The binder covers a patch of a Hymenobacteraceae phosphohistidine phosphatase made up of a helix face, the neighboring edge strand and nearby loops. The surface mixes exposed hydrophobic side chains with several glutamates, and the binder, a 91-residue miniprotein, meets it mainly with a β-sheet. All structures and effects on binding described here are presumably sensible estimates from a structure prediction model, and none has been measured.

Target sequence: MRHATAADKTIGQKDFDREITLFGQRQAGEAGLWLKGQSLLPELILCSPSVRTQMTLENMLEQMEHKVPVQLEHDIYYSSEHDLLTLLHGVKDEVDTLLIVGHNPTISFFASSLAHEEVSFNTATIAHLHFNGFSWENLRAGTCKLHYLYQEQPARF

Starting binder sequence: SRLSVFFFQNKDKVSALIRYNDKDGEPKYEAYEFSEGDSADVPYSSGDDNYRAVLKYEDGKLSLYEVDKKTGEEELAASAEASPYGRRLNV

Backbone model:
Amino acid sequence: MRHATAADKTIGQKDFDREITLFGQRQAGEAGLWLKGQSLLPELILCSPSVRTQMTLENMLEQMEHKVPVQLEHDIYYSSEHDLLTLLHGVKDEVDTLLIVGHNPTISFFASSLAHEEVSFNTATIAHLHFNGFSWENLRAGTCKLHYLYQEQPARF
Amino acid sequence: SRLSVFFFQNKDKVSALIRYNDKDGEPKYEAYEFSEGDSADVPYSSGDDNYRAVLKYEDGKLSLYEVDKKTGEEELAASAEASPYGRRLNV
């Protein structure tokens, strides 16, 4: 998942401290409702420590009404797709469904590498990848299939 | 609420996202990390400006204290045990 729509950086503000907008808060909530409606309930969440990723997570979890362990991982904010792969190799094999909340361009490159196809993330986009392996240690480029790409619908219903 | 804290335990630390209202009533957010025994003054508006807020992480609990600016007296406003699952404190 990529974080929801963030406000522009203000003078003297650190990028780490950028907030999501009111629109972004609604995007995150709608993404949570979509996960709940699909029965895509994660058993573990790895989240970037930035304010905008934590705000996205908070709004999403509020709508999901689902209790799940959360881990903040600094490597999601600072790292390349390789470091994300290394992080996932450490996930316990008892975890069947994992959610990562991160940033572009790294989250798009990571998903594209795993699926061997172009996966583009807008704000609040969720890519559902299926890994047909028995252990997270075997996760690598080309070992996933893109099952679904959740993107925000334009407000016209 | 005047202050809302979303927090969860990450190993031996607590990660906290704080939502508060600024002087203009606009919501603002700050992220904190606490080790056992840590405390931090956090942004707070009591309406009459006589109080400040302190978060303390101790004995596996995150506690919010309201502190009188004149006397320094601390009053426990909210407390909850840290958990890997997201939890809230509200005041």
């Amino acid at each position: 998942m990529r974080h929801a729509t963030a406000a522009d950086k203000t003078i003297g503000q650190k990028d780490f401290d950028r907030e999501i907008t009111l629109f972004g808060q609604r995007q995150a909530g709608e993404a949570g409702l979509w996960l709940k409606g699909q029965s895509l309930l994660p058993e573990l969440i790895l989240c970037s420590p930035s304010v905008r990723t934590q705000m996205t997570l908070e709004n999403m979890l509020e709508q999901m009404e689902h209790k799940v362990p959360v881990q903040l991982e600094h490597d999601i904010y600072y790292s390349s797709e390789h470091d994300l792969l290394t992080l996932l190799h450490g996930v316990k094999d008892e975890v069947d469904t994992l959610l990562i909340v991160g940033h572009n361009p790294t989250i798009s490159f990571f998903a594209s590498s795993l699926a061997h196809e172009e996966v583009s993330f807008n704000t609040a986009t969720i890519a559902h990848l299926h890994f047909n392996g028995f252990s997270w240690e075997n996760l690598r480029a080309g070992t996933c299939k893109l099952h679904y790409l959740y993107q925000e619908q334009p407000a016209r219903f | 609420s005047r202050l809302s804290v979303f927090f969860f335990q990450n190993k031996d630390k607590v990660s906290a996202l704080i939502r508060y209202n600024d002087k203009d009533g606009e919501p603002k957010y700050e992220a904190y990390e606490f080790s056992e025994g840590d405390s931090a003054d956090v942004p707070y508006s009591s309406g009459d400006d006589n109080y400040r807020a302190v978060l303390k992480y101790e004995d596996g609990k995150l506690s919010l204290y309201e502190v009188d600016k004149k006397t320094g007296e601390e009053e426990l406003a909210a407390s909850a045990e840290a958990s890997p699952y997201g939890r809230r404190l509200n005041v």

Mutations always refer to the binder. Each candidate is built on the current lead, initially the starting design, and compared with it.

Candidate 1 is N10P+L17D+A31V. N10, in the first strand, lies against target Q71 and hydrogen-bonds to the backbone of L72. L17, in the second, rests on target Q54 and M55, and A31, in the third, grazes V51 and Q54. The candidate ranks far worse, with no reliable binding pose. Proline cannot make the side-chain hydrogen bond and fits strands poorly, while aspartate puts a charge against methionine, so either could be responsible.

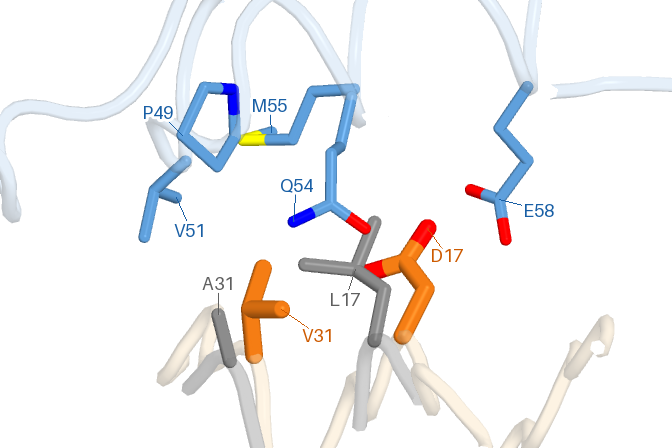
L17D and A31V overlaid on the earlier pose near target V51, Q54 and M55, with old side chains gray, new ones orange and target residues blue. Throughout, dashed lines are the polar contacts of just the one model drawn; the discussion ignores those that don't recur across predictions.

Candidate 2 carries F8Y+Q9S+L17V. In the first strand, F8 sits on target V70 and L72 and Q9 only brushes V70, while L17 covers Q54 and M55. Predicted affinity is much lower, and the binder cannot be placed with confidence. The added hydroxyl at 8 or the shorter side chain at 17 may disturb hydrophobic packing, but the mutations are not separated here.

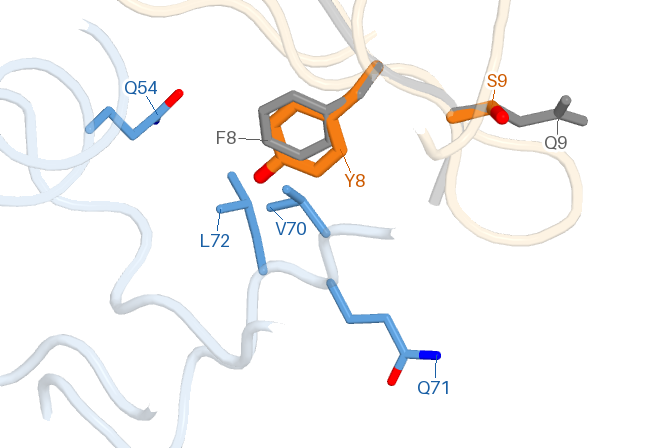
F8Y and Q9S overlaid on the earlier pose beside target V70, Q71 and L72.

Candidate 3 makes the single mutation L17I, at the contact with target Q54 and M55. It is predicted to destabilize the complex severely, leaving no dependable pose. Isoleucine has the same size and much the same hydrophobicity as leucine but branches nearer the backbone, so this site appears to select for shape. That could also account for the earlier results with aspartate and valine.

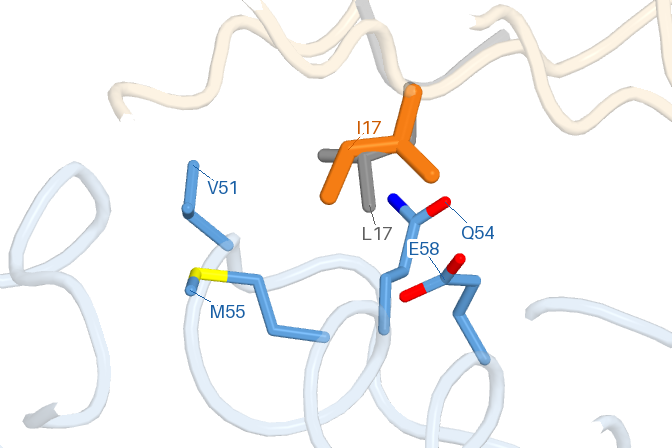
L17I next to target V51, Q54, M55 and E58.

Candidate 4 has F8Y alone, altering the ring that rests on target V70 and L72. It is inferior by the score. Tyrosine keeps both contacts, and binder E33 gains a hydrogen bond to target H74. However, binder P84 loses its packing against P69, and binder R88 loses both its packing against E58 and its salt bridge to E62. Accommodating the hydroxyl probably shifts the binder at the expense of these contacts.

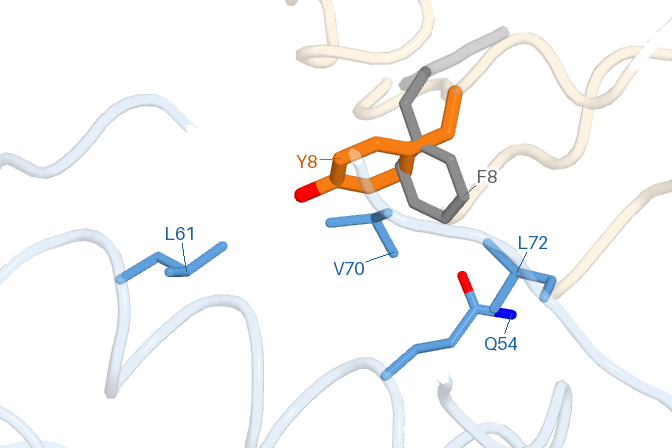
F8Y among target Q54, L61, V70 and L72.

Candidate 5 combines F6Y+F8V+Y85F. F6, in the first strand, leans on target E58, F8 covers V70 and L72, and Y85, in a loop near the C-terminus, lies along K67, V68 and P69. The combination ranks far worse and yields no convincing pose. Valine would cover much less of the hydrophobic patch than phenylalanine, although the hydroxyls added at 6 and removed at 85 may also matter.

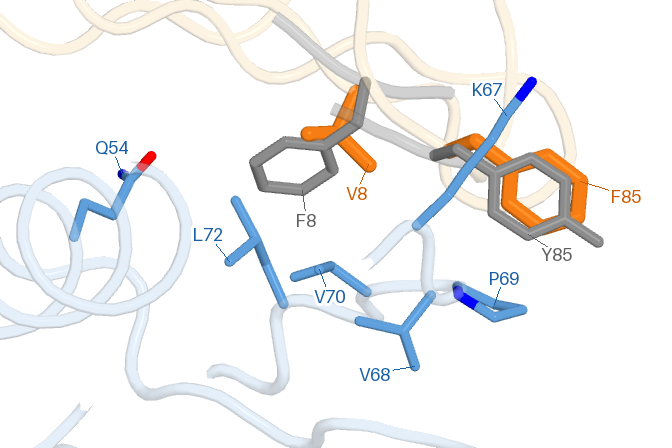
Y85F and F8V with target K67, V68, P69, V70 and L72.

Candidate 6 introduces S15A in the second strand, where serine touches target L72. Predicted affinity is higher, and this design becomes the current lead. Alanine keeps the same contact. The likely benefit is that a small nonpolar group suits the leucine surface better than a hydroxyl, which is costly to bury without a partner.

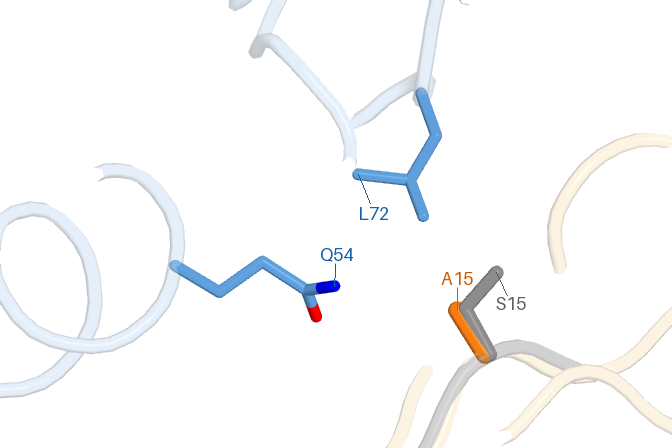
S15A beside target Q54 and L72.

Candidate 7 is F8W+K28R+E33Q. F8 contacts target V70 and L72. In the third strand, K28 hardly reaches target E19, and E33 hydrogen-bonds to H74 in the current lead. By the score, the candidate is markedly inferior. R28 forms a salt bridge with E19, but W8 retains only V70, and Q33 has no lasting contact. The larger ring may fit poorly, and the lost hydrogen bond may add to the cost.

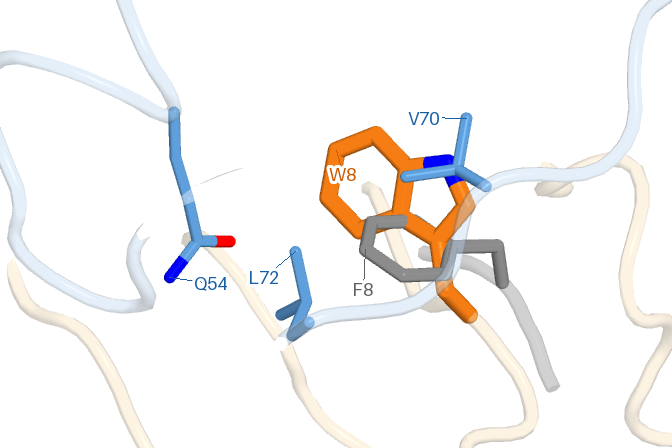
F8W near target Q54, V70 and L72.

Candidate 8 carries K13G+Y57F+G86P, in the second strand, the fifth strand and the C-terminal loop, respectively. None of the original residues touches the target consistently. The set is predicted to stabilize the complex, and all three mutations join S15A in the current lead. P86 now rests on target V70 and binder E33 gains packing against L72, while G13 and F57 make no steady contact. Proline plausibly adds hydrophobic surface and stiffens the loop, but the gain belongs to the set as a whole.

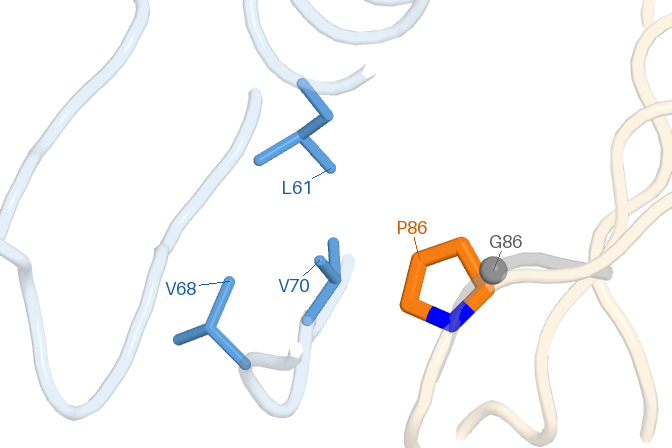
G86P with target L61, V68 and V70.

Candidate 9 makes F6L+K28E+R88G. F6 lies against target E58, and K28 is at the fringe of E19. R88, in the eighth strand, packs against E58 and forms salt bridges with E58 and E62. The candidate ranks much worse, and no trustworthy pose emerges. Removing the arginine and placing a glutamate near E19 both seem ill suited to an acidic surface, and the smaller side chain at 6 may contribute.

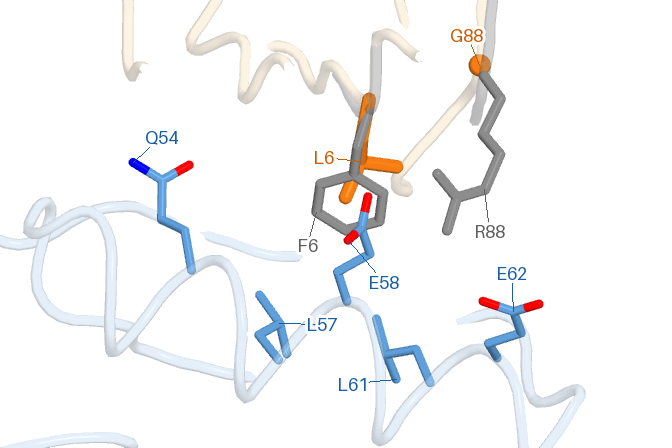
F6L and R88G overlaid on the earlier pose near target E58, L61 and E62.

Candidate 10 contains only K28N, replacing the lysine that skims target E19. Predicted affinity is essentially unchanged, and the current lead is kept. Asparagine makes the same marginal contact, which suggests that the positive charge here contributes little.

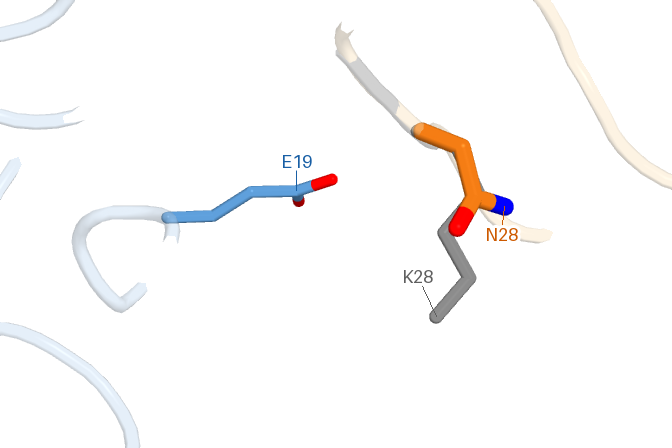
K28N beside target E19.

Candidate 11 combines Y29V+P84Q+R88P. Y29, in the third strand, rests on target E19 and M55 and hydrogen-bonds to E19 through its backbone. P84, in the C-terminal loop, touches target P69 and shares a backbone hydrogen bond with V70, while R88 pairs with E58 and E62. The mutations are predicted to destabilize the complex strongly. V29 and Q84 preserve the old contacts, with V29 adding V51, but P88 no longer engages the target. Binder R19 picks up a salt bridge to E58. Loss of R88 is the most visible cause, though it is not isolated.

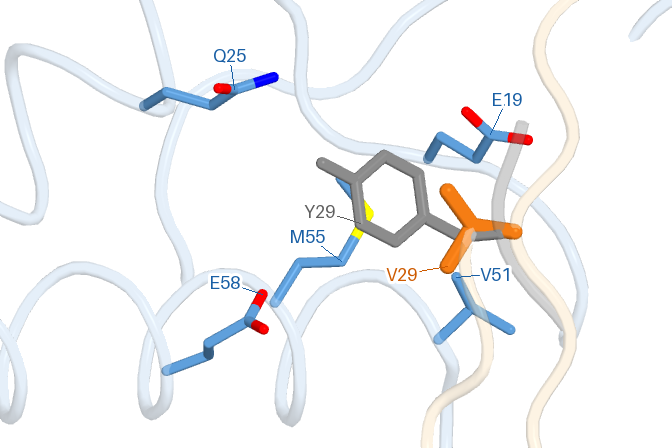
Y29V near target E19, V51 and M55.

Candidate 12 is K28M+Y29E+E33K, all in the third strand. K28 grazes target E19, Y29 lies on E19 and M55, and E33 rests on L72 while hydrogen-bonding to H74. It is far inferior by the score, with no well-defined pose. A glutamate at 29 would probably repel E19 and cover M55 poorly, and the charge reversal at 33 could break the bond to H74.

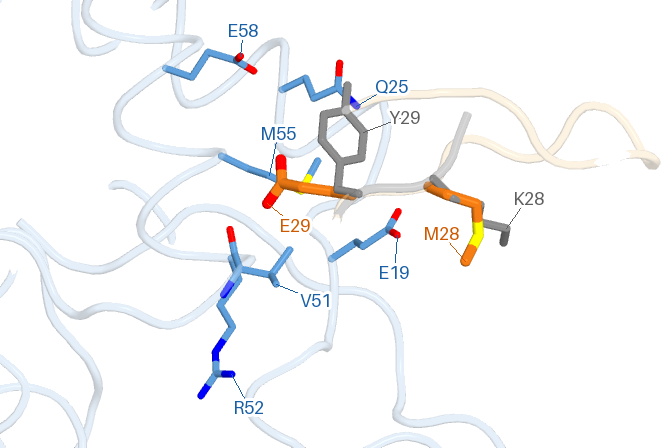
Y29E and K28M overlaid on the earlier pose near target E19, V51, R52 and M55.

Candidate 13 makes the single mutation P86R, where the loop proline rests on target V70. It ranks worse. R86 still touches V70 and forms a salt bridge with E58, but binder R88 loses its own packing and salt bridge with that glutamate. The arginines appear to compete for one partner, and the loop may also lose the rigidity that proline provides.

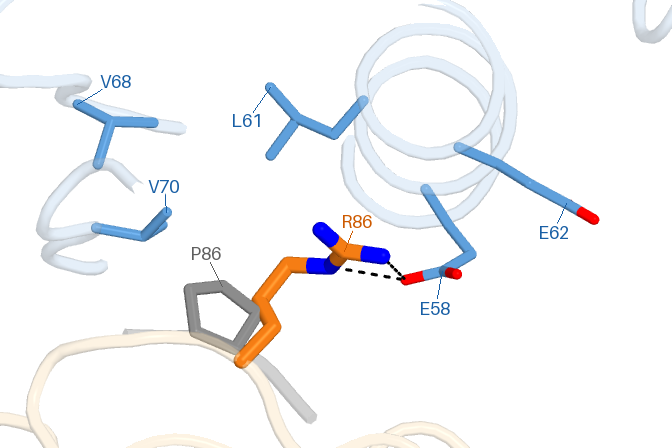
P86R among target E58, E62, V68 and V70.

Candidate 14 carries F6K+Y29I+P84W. F6 contacts target E58, Y29 contacts E19 and M55, and P84 contacts P69 and the backbone of V70. Predicted affinity is far lower. K6 and binder R19 both form salt bridges with E58, and I29 adds V51, but the backbone hydrogen bonds from positions 29 and 84 disappear. W84 moves onto K67 and V68, binder Y85 loses V68 and P69, and binder L17 loses M55. The bulky tryptophan may displace the loop, and the new ion pairs evidently do not compensate.

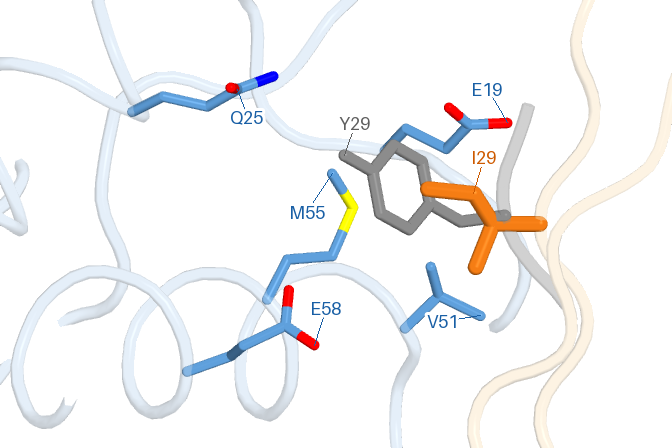
Y29I near target E19, V51, M55 and E58.

Candidate 15 combines F6V+E33A+Y85L. F6 leans on target E58, E33 engages L72 and H74, and Y85 spans K67, V68 and P69. The candidate ranks far below the current lead, and its placement on the target is uncertain. Each replacement is smaller, so packing may be lost at several separate sites, along with the hydrogen bond to H74.

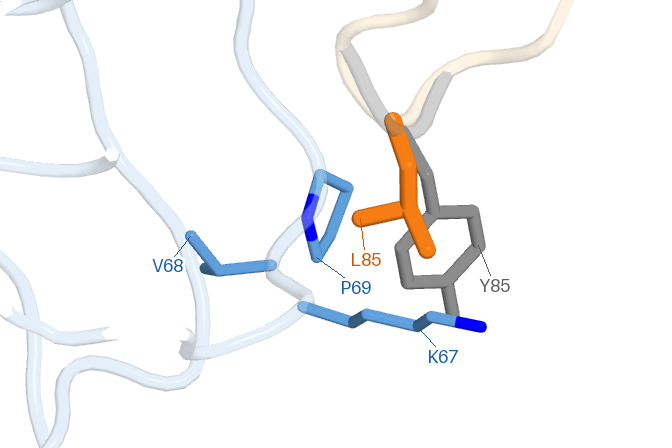
Y85L overlaid on the earlier pose beside target K67, V68 and P69.

Candidate 16 is F8I+L17S+P84I. F8 covers target V70 and L72, L17 covers Q54 and M55, and P84 sits against P69 and the backbone of V70. The predicted result is a large destabilization, with no credible pose. Both F8 and L17 have already proved sensitive to milder changes, so either replacement could explain it, and the effect of P84I remains unknown.

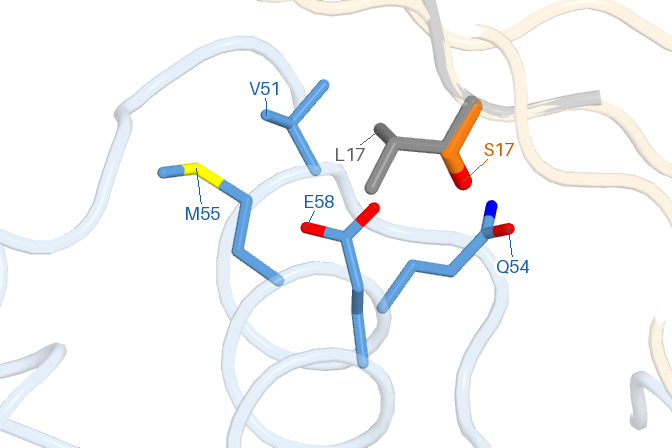
L17S overlaid on the earlier pose near target V51, Q54, M55 and E58.

The best design overall is candidate 8, which carries K13G+S15A+Y57F+G86P. It ranks far better than the starting design, and its interface is modelled with confidence.

Final binder sequence: SRLSVFFFQNKDGVAALIRYNDKDGEPKYEAYEFSEGDSADVPYSSGDDNYRAVLKFEDGKLSLYEVDKKTGEEELAASAEASPYPRRLNV

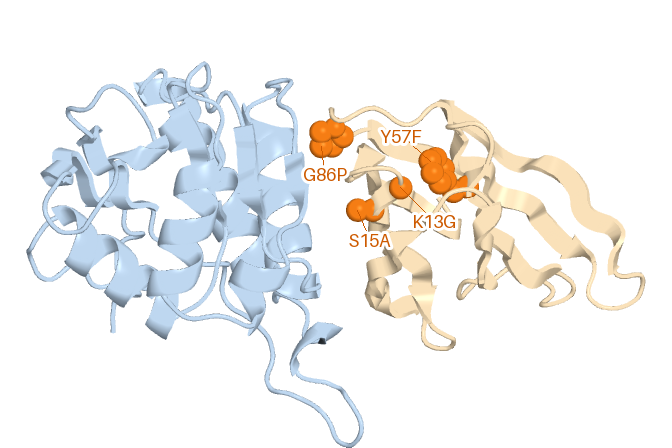
The whole final complex, with the target pale blue, the binder pale orange and the side chains that differ from the start shown as orange spheres.

The predictions favor a binder that covers the target's hydrophobic residues with closely fitting nonpolar side chains. Single mutations give the clearest support: leucine at binder position 17 against Q54 and M55, phenylalanine at 8 over V70 and L72, alanine at 15 against L72, and proline rather than arginine at 86 beside V70. Position 28 accepts a neutral polar residue.

The rest of the modelled interface is tested only in combinations, so the case for each residue is less certain. It favors keeping an arginine at 88 for target E58 and E62, and aromatic rings at 6 against E58, at 29 against E19 and M55, and at 85 along K67 to P69. It also favors keeping the hydrogen bonds from binder N10 to the L72 backbone, from E33 to H74, and from the backbones of Y29 and P84 to E19 and V70.

The changes to avoid are β-branched or polar residues at 17, an added hydroxyl or a different ring size at 8, and probably acidic residues facing E19. Extra positive charge is no remedy on this acidic surface, since every candidate that gains a salt bridge also gives up established contacts and ranks worse.